# Mutations of a minibinder against a bacterial integron gene cassette protein

The target is an integron gene cassette protein from bacteria.

Target sequence: MKFQNQPSVCFGIKESKGEFDGKAFSSTTFYLPADMAGNQSGRAIGVVTTPHKFGDASEFAKWAHLEKSFPVGGVPVLCDFDVVAGRDANGKDQAKLMLVGIRPAPANKG

Starting binder sequence: MSRLKDAYIDLGDEYPDELNLDELKRMAAEMEGMNRREFRRYARRIARRYPYFQDVYEAAKGEELSDVISLFRRFVANIERQRRRNQ

The two are predicted to dock like this:
């Protein structure tokens, strides 16, 4: 199951490239809004960001021209998500959303 | 072990600002003398306190204790090296 062209706002991006214990990695992480969750100590109200990987480290450069927009309310985006199989801590099946596409929202002048 | 390595890579990529190097070093030192039962209780407490460790905690369950602790130390060392390069 896929969800395409879902509007959101990206508040930040981070590139990462290197090696850990013989395993190479290369990624770009997009920070998208999510509701704050309460915990056992109390409730919460508001928005935080959560990390979503998409592409390798070279993806970062495609967004560099928008650098100044990120701190000023973030960059409007369109996201594509895929529903993938996952497991919880007890081994039970649990559907998860995976970011499979992201691009700046069309912002025609006018 | 590959799943555990992936979980550490994801942790470092996604939550770099949440990872305090001094705290990570203290955790590595504290683990040194633990047996399997002590480590399991400790790891569960860490994952409850710091939800971004949850995937690492789950991935570690199927691994030998000495391998888990050794890999964690290499993870901490890798974070330290990366931060010195990035200044």
């Amino acid at each position: 199951m896929k969800f395409q062209n879902q509007p959101s706002v990206c508040f930040g991006i981070k590139e990462s490239k290197g090696e850990f214990d013989g395993k190479a990695f290369s990624s770009t992480t997009f920070y998208l809004p999510a509701d704050m969750a309460g915990n056992q100590s109390g409730r919460a109200i508001g928005v935080v960001t959560t990390p979503h990987k998409f592409g390798d480290a070279s993806e970062f450069a495609k967004w560099a021209h928008l650098e100044k927009s990120f701190p000023v309310g973030g960059v409007p985006v369109l996201c594509d998500f895929d529903v993938v199989a996952g497991r919880d801590a007890n081994g039970k099946d649990q559907a998860k959303l995976m970011l499979v596409g992201i691009r700046p929202a069309p912002a025609n002048k006018g | 072990m590959s799943r555990l390595k992936d979980a550490y890579i994801d942790l470092g990529d996604e939550y770099p600002d949440e990872l305090n190097l001094d705290e990570l070093k203290r955790m590595a030192a504290e683990m040194e003398g633990m047996n399997r039962r002590e480590f399991r209780r400790y790891a569960r407490r860490i994952a409850r306190r710091y939800p971004y460790f949850q995937d690492v905690y789950e991935a570690a369950k199927g691994e030998e204790l000495s391998d888990v602790i050794s890999l964690f130390r290499r993870f901490v060392a890798n974070i330290e090296r990366q931060r010195r390069r990035n200044q």

All structures and binding effects described here are computational predictions, with no experimental measurement behind them.

## Valine in place of Ile9 and isoleucine in place of Glu58

The outcome of these mutations is a large predicted loss of binding, and the starting design remains the template. Binder Ile9 rests against target Phe20, Lys23 and Phe25, while binder Glu58 meets target Ala89. Valine is shorter and might fill the hydrophobic site less well, but the candidate cannot be placed reliably on the target, so its contacts are unknown.

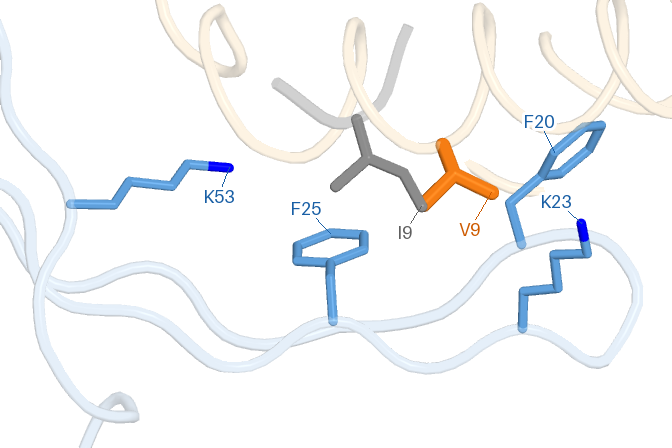
Valine in place of binder Ile9 near target Phe20, Lys23 and Phe25, with the old side chain gray, the new one orange and target residues blue. Throughout, dashed lines are the polar contacts of just the one model drawn; the text goes by what most predictions agree on, which may be fewer bonds.

## Glutamate in place of Asp13

This variant is predicted to bind more tightly and becomes the template. In the binder's first helix, Asp13 hydrogen-bonds to target Ser16 and Ser27 and forms a salt bridge with Lys53. Glutamate gives up the Ser16 hydrogen bond, keeps the other polar links and reaches target Phe25. Its extra methylene plausibly adds packing while preserving the charge pair.

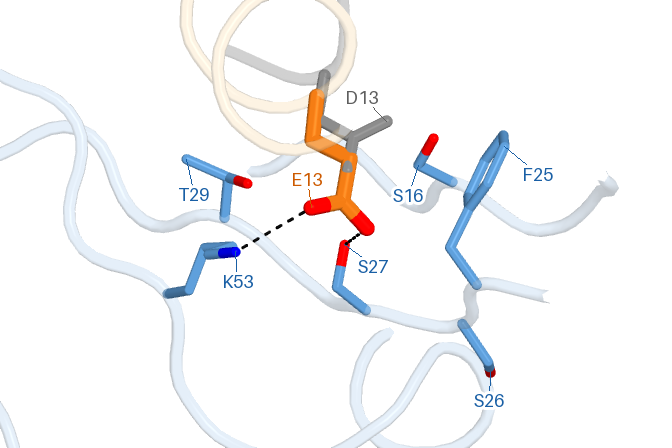
Glutamate in place of binder Asp13, with target Ser16, Phe25, Ser27 and Lys53.

## Glutamate in place of Asp10 and serine in place of Tyr15

These mutations are expected to impair binding greatly and are dropped. Binder position 10 retains its salt bridge to target Lys53, but serine loses the contact that the Tyr15 ring makes with target Pro51. Neighbouring binder Glu14 also lets go of target Tyr31, Pro51 and Lys53. The ring may steady the end of the helix, although its removal is not tested alone.

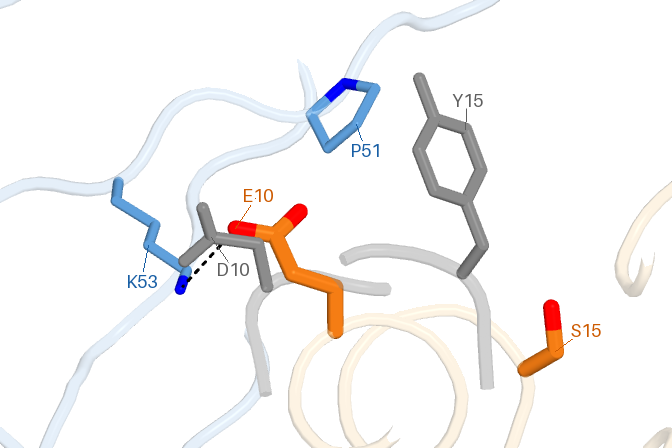
Glutamate and serine in place of binder Asp10 and Tyr15, with target Pro51 and Lys53.

## Tyrosine in place of Asp6 and glutamate in place of Asp10

The result is a predicted loss of binding, so the template stands. Asp6, in the binder's first helix, pairs with target Lys23, whereas the neutral tyrosine finds no lasting partner. Binder Glu10 again bridges to target Lys53. The missing charge pair is a reasonable explanation, though the longer acid at position 10 could contribute.

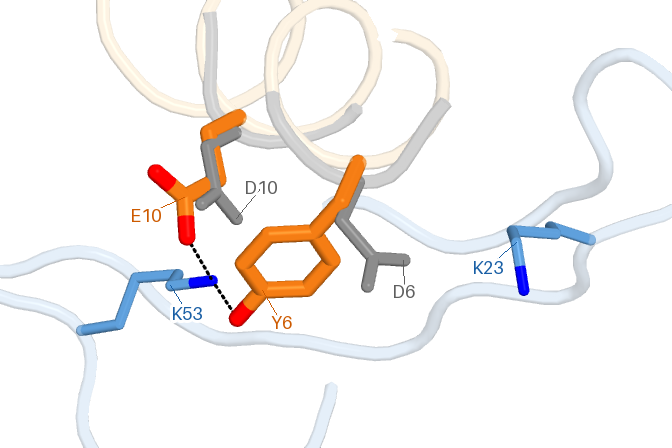
Tyrosine and glutamate in place of binder Asp6 and Asp10, with target Lys23 and Lys53.

## Glycine in place of Pro16

The glycine variant is modelled as binding about as tightly as the template and is not retained. Pro16, in the loop after the binder's first helix, leans on target Lys14, which glycine only grazes. The backbone of binder Glu13 gains a hydrogen bond to that lysine, perhaps offsetting the lost packing.

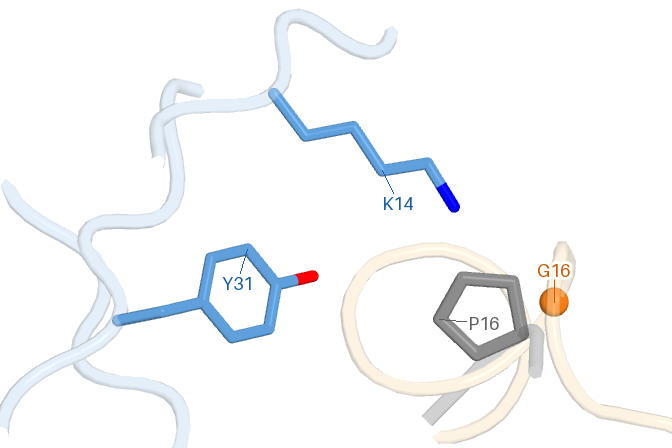
Glycine in place of binder Pro16, with target Lys14 and Tyr31.

## Leucine in place of Gln54 and methionine in place of Leu71

Together these mutations are predicted to weaken binding sharply, and neither is kept. Gln54, in the binder's fourth helix, only brushes target Ala89, while Leu71, in the fifth, sits against target Phe20 and Asp21. Methionine is also hydrophobic, though more flexible. No dependable arrangement of the complex emerges, so contacts cannot explain the loss.

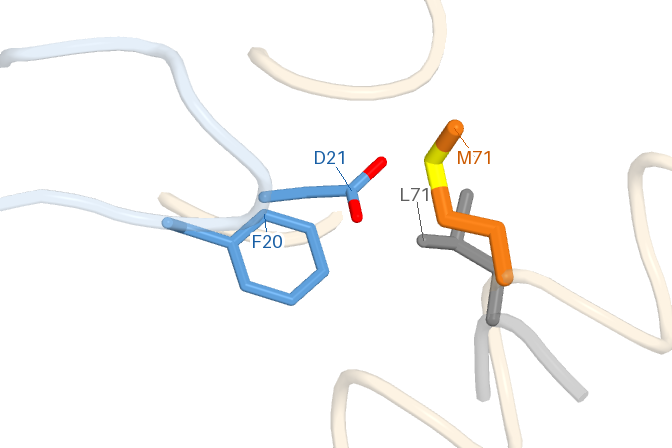
Methionine in place of binder Leu71, with target Phe20 and Asp21.

## Leucine in place of Glu14 and arginine in place of Glu30

The outcome is a predicted gain in binding, and both mutations enter the template. Binder Leu14 lies against target Pro51 and Lys53 as glutamate did, although the backbone hydrogen bond to target Tyr31 disappears. Leucine may better suit the proline ring and the lysine's hydrocarbon stem. Binder Glu58 also gains contact with target Arg87. Position 30, in the binder's second helix, has no persistent target contact in either form, but its charge reversal could still contribute.

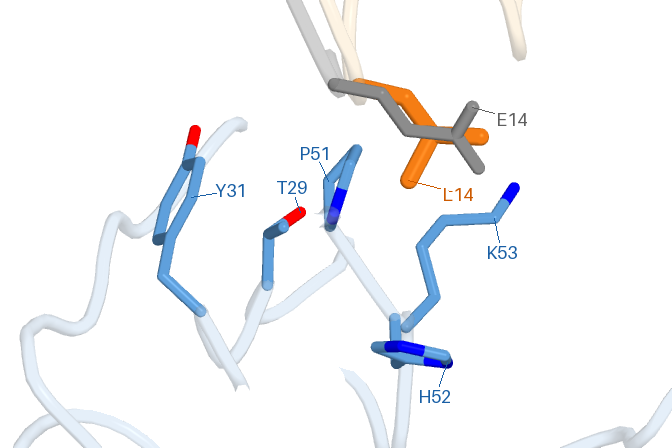
Leucine in place of binder Glu14, with target Tyr31, Pro51, His52 and Lys53.

## Tyrosine in place of Leu71

This candidate is computed to bind less tightly than the template and is set aside. Tyrosine preserves contact with target Phe20 and Asp21 and adds a hydrogen bond to Asp21, but binder Arg74 no longer packs against that aspartate. The larger ring may disturb a snug site, so that the new hydrogen bond brings no net benefit.

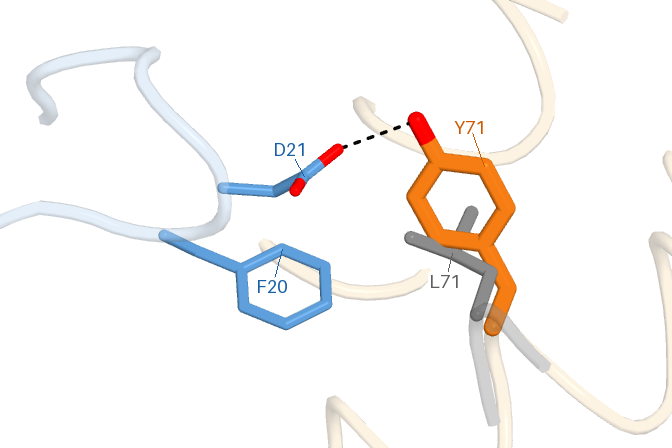
Tyrosine in place of binder Leu71, with target Phe20 and Asp21.

## Glutamine in place of Lys5

This mutation is expected to make little difference to binding, and the template keeps lysine. Binder Lys5 touches target Phe20, Asp21 and Lys23, engaging Asp21 through a salt bridge and a hydrogen bond to its backbone. Glutamine loses the charge pair but still hydrogen-bonds to Asp21 and meets Lys23. A neutral donor seems adequate, though a new hydrogen bond from binder Arg48 to target Asn90 may also compensate.

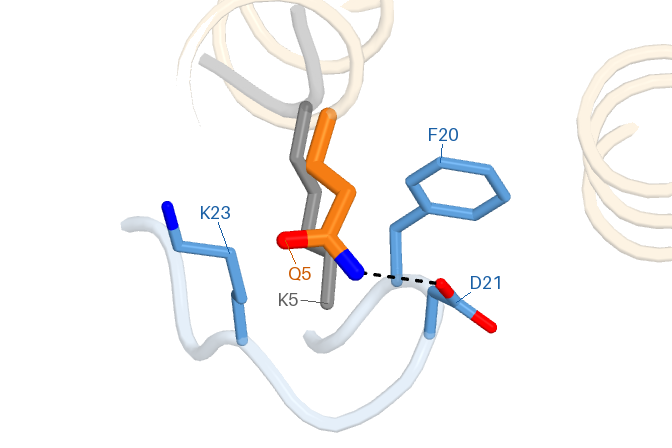
Glutamine in place of binder Lys5, with target Phe20, Asp21 and Lys23.

## Aspartate in place of Glu13 and lysine in place of Leu71

The outcome is a large predicted loss of binding, and the pair is discarded. Aspartate reverses the earlier favorable lengthening that brought binder position 13 to target Phe25. Lysine introduces a charge where binder Leu71 meets target Phe20. Both could be costly, but the candidate's placement is too uncertain to show new contacts.

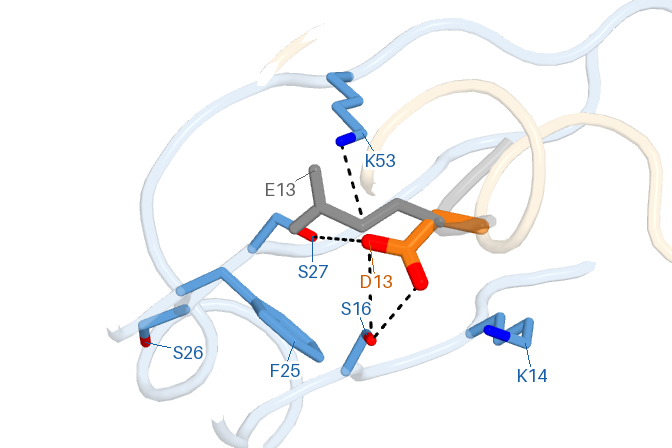
Aspartate in place of binder Glu13, with target Ser16, Phe25, Ser27 and Lys53.

## Glutamate in place of Asp10 and lysine in place of Tyr15

This variant is predicted to bind far less tightly, leaving the template unchanged. Binder Glu10 holds the salt bridge to target Lys53, but lysine at position 15 fails to reproduce the contact with target Pro51. The binder shifts, and its Glu13 leaves target Ser27 and Lys53 for Lys14 and Ser16. The tyrosine again looks like an anchor, yet both of its replacements come with Glu10, so the cause stays unresolved.

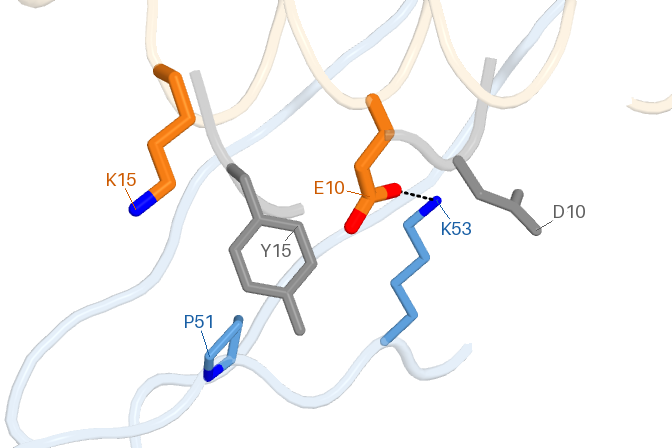
Glutamate and lysine in place of binder Asp10 and Tyr15, with target Pro51 and Lys53.

## Tyrosine in place of Gly12 and phenylalanine in place of Asn78

These mutations are expected to improve binding, and both are carried forward. Gly12, in the binder's first helix, has no stable target contact, whereas tyrosine reaches target Phe25. In the fifth helix, phenylalanine gives up the hydrogen bond from Asn78 to the backbone of target Glu19, keeps contact with Phe20 and adds Phe25. The new rings plausibly bury more of this aromatic patch, although their individual shares are unknown.

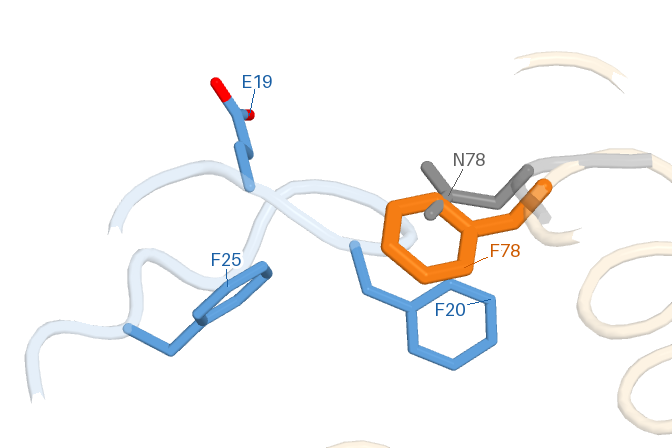
Phenylalanine in place of binder Asn78, with target Glu19, Phe20 and Phe25.

## Arginine in place of Ile9 and lysine in place of Arg74

The result is a predicted loss of binding, and neither mutation is adopted. Binder Arg9 still touches target Phe25 but loses Phe20 and Lys23, and brings a positive charge close to target Lys53. Binder Lys74 keeps the salt bridge to target Asp21 without arginine's packing. Poorer packing at either site and repulsion may all contribute.

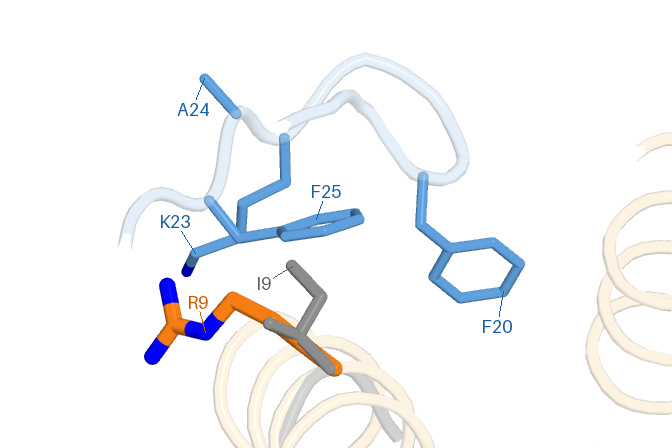
Arginine in place of binder Ile9, with target Phe20, Lys23 and Phe25.

## Phenylalanine in place of Leu14 and lysine in place of Leu71

The candidate is modelled as binding less tightly, so both leucines stay. Binder Phe14 keeps target Pro51 and Lys53, exchanges His52 for Thr29 and restores the backbone hydrogen bond to Tyr31. Binder Lys71 scarcely reaches target Phe20 and Asp21, and binder Ser2 loses its hydrogen bond to target Lys23. Loosening around position 71 is a plausible cause, but the phenylalanine's effect cannot be separated.

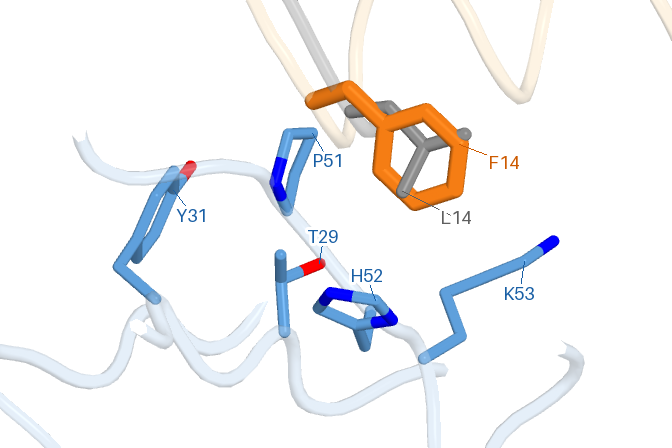
Phenylalanine in place of binder Leu14, with target Thr29, Tyr31, Pro51, His52 and Lys53.

## Arginine in place of Glu13

This mutation is predicted to impair binding severely and is not kept. Arginine lies against target Ser16, Phe25 and Ser27 and retains the backbone hydrogen bond to Thr29. However, the Ser27 hydrogen bond is lost, and the salt bridge to target Lys53 gives way to neighbouring positive charges. Packing apparently cannot make up for the unsuitable charge.

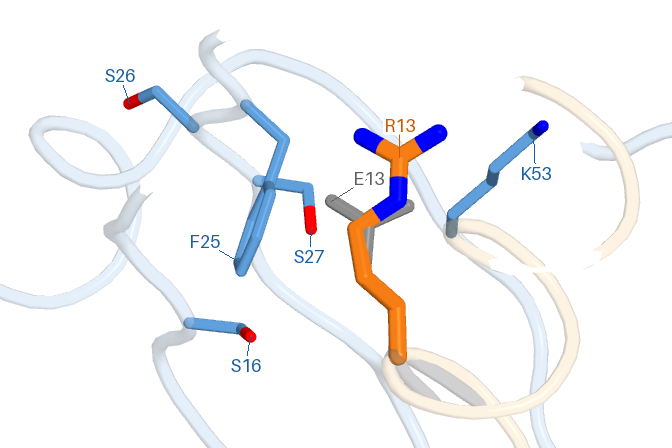
Arginine in place of binder Glu13, with target Ser16, Phe25, Ser27 and Lys53.

## Tryptophan in place of Ile9

The outcome is a large predicted loss of binding, and isoleucine stays. Tryptophan keeps target Phe25 but leaves Phe20 and Lys23 for Lys17 and Gly18. Binder Tyr12 and Glu13 both lose their hold on target Phe25, suggesting that the bulky indole displaces its neighbours. With the valine and arginine candidates, this points to a site that needs a close fit as well as hydrophobicity.

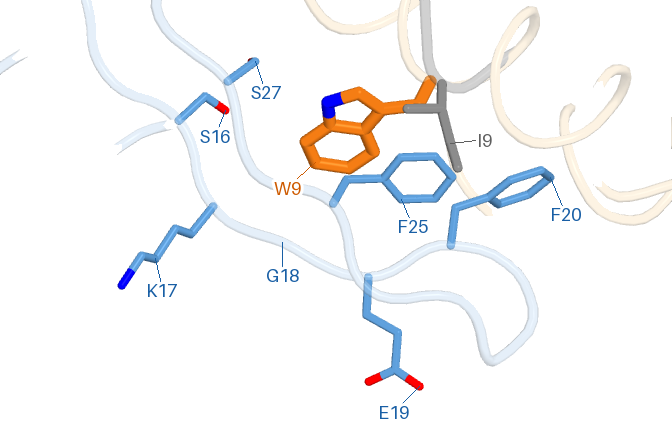
Tryptophan in place of binder Ile9, with target Lys17, Gly18, Phe20 and Phe25.

## Lysine in place of Glu13 and glutamate in place of Leu14

This variant is computed to bind much less tightly and is discarded. Binder Lys13 still hydrogen-bonds to target Ser27 but, like arginine, sets a positive charge beside target Lys53. Binder Glu14 forms a salt bridge with that lysine while losing leucine's packing, and binder Tyr15 and Pro16 detach from target Pro51 and Lys14. Moving the acid along by one residue does not appear to rescue the interface.

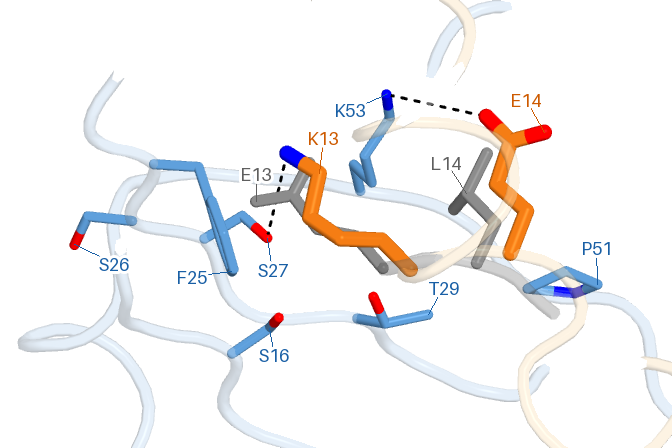
Lysine and glutamate in place of binder Glu13 and Leu14, with target Ser27, Pro51 and Lys53.

## Methionine in place of Arg48 and tryptophan in place of Gln54

These mutations are expected to leave binding about the same, and the template stands. Arg48, in the binder's third helix, hydrogen-bonds to target Asn90, which methionine only skims. Binder Gln54 meets target Asp88 and Ala89 and hydrogen-bonds to the Asp88 backbone, whereas tryptophan rests on target Gly91. Either these hydrogen bonds contribute little or the new packing offsets their loss.

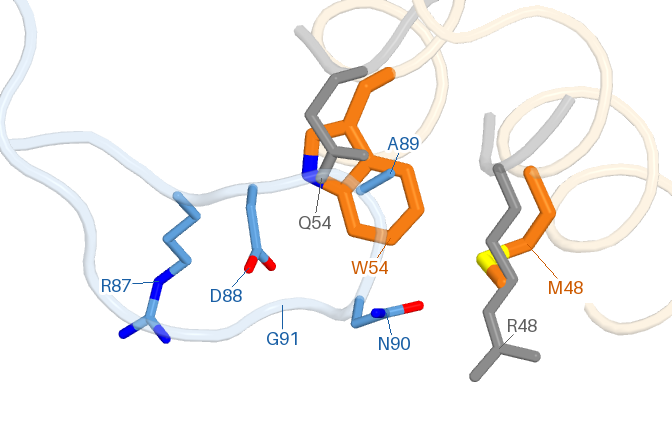
Methionine and tryptophan in place of binder Arg48 and Gln54, with target Asp88, Ala89, Asn90 and Gly91.

## The resulting design

The best design overall carries Tyr12, Glu13, Leu14, Arg30 and Phe78. It is predicted to bind far better than the starting design, with a confidently modelled interface.

Final binder sequence: MSRLKDAYIDLYELYPDELNLDELKRMAARMEGMNRREFRRYARRIARRYPYFQDVYEAAKGEELSDVISLFRRFVAFIERQRRRNQ

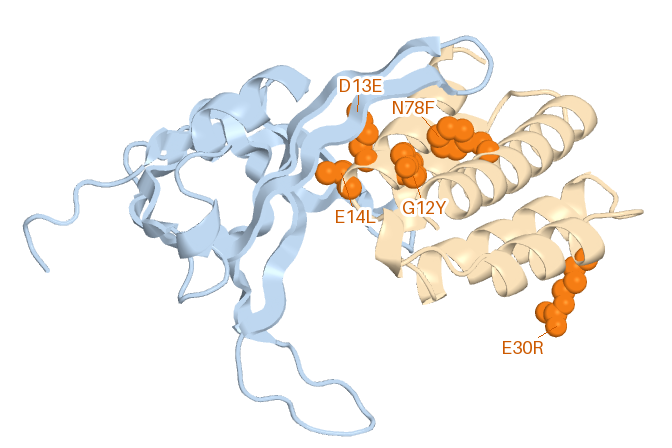
The whole final complex, with the target pale blue, the binder pale orange and side chains that differ from the start as orange spheres.

## What the target asks of a binder

The predictions favor close hydrophobic cover of target Phe20 and Phe25. Binder Ile9 and Leu71 supply it alongside Tyr8 and Phe75, and the added pair of Tyr12 and Phe78 extends it. Tryptophan at position 9 and tyrosine at 71 each fare poorly alone, and no candidate with another replacement at either position matches its template.

Beside this patch, the predictions favor glutamate at binder position 13, long enough to reach target Phe25 while engaging Ser27 and Lys53. Positive charge near that lysine is best avoided. Binder Asp6 and Asp10 complement target Lys23 and Lys53, and binder Leu14 and Tyr15 cover target Pro51, although the evidence for these residues comes from paired mutations.

There appears to be more freedom at binder positions 5 and 16, and at 48 and 54 when changed together. Overall, the predictions favor a well-fitted hydrophobic core bordered by acids facing the target's lysines, and give little support to added bulk or hydrogen bonds that disturb existing packing.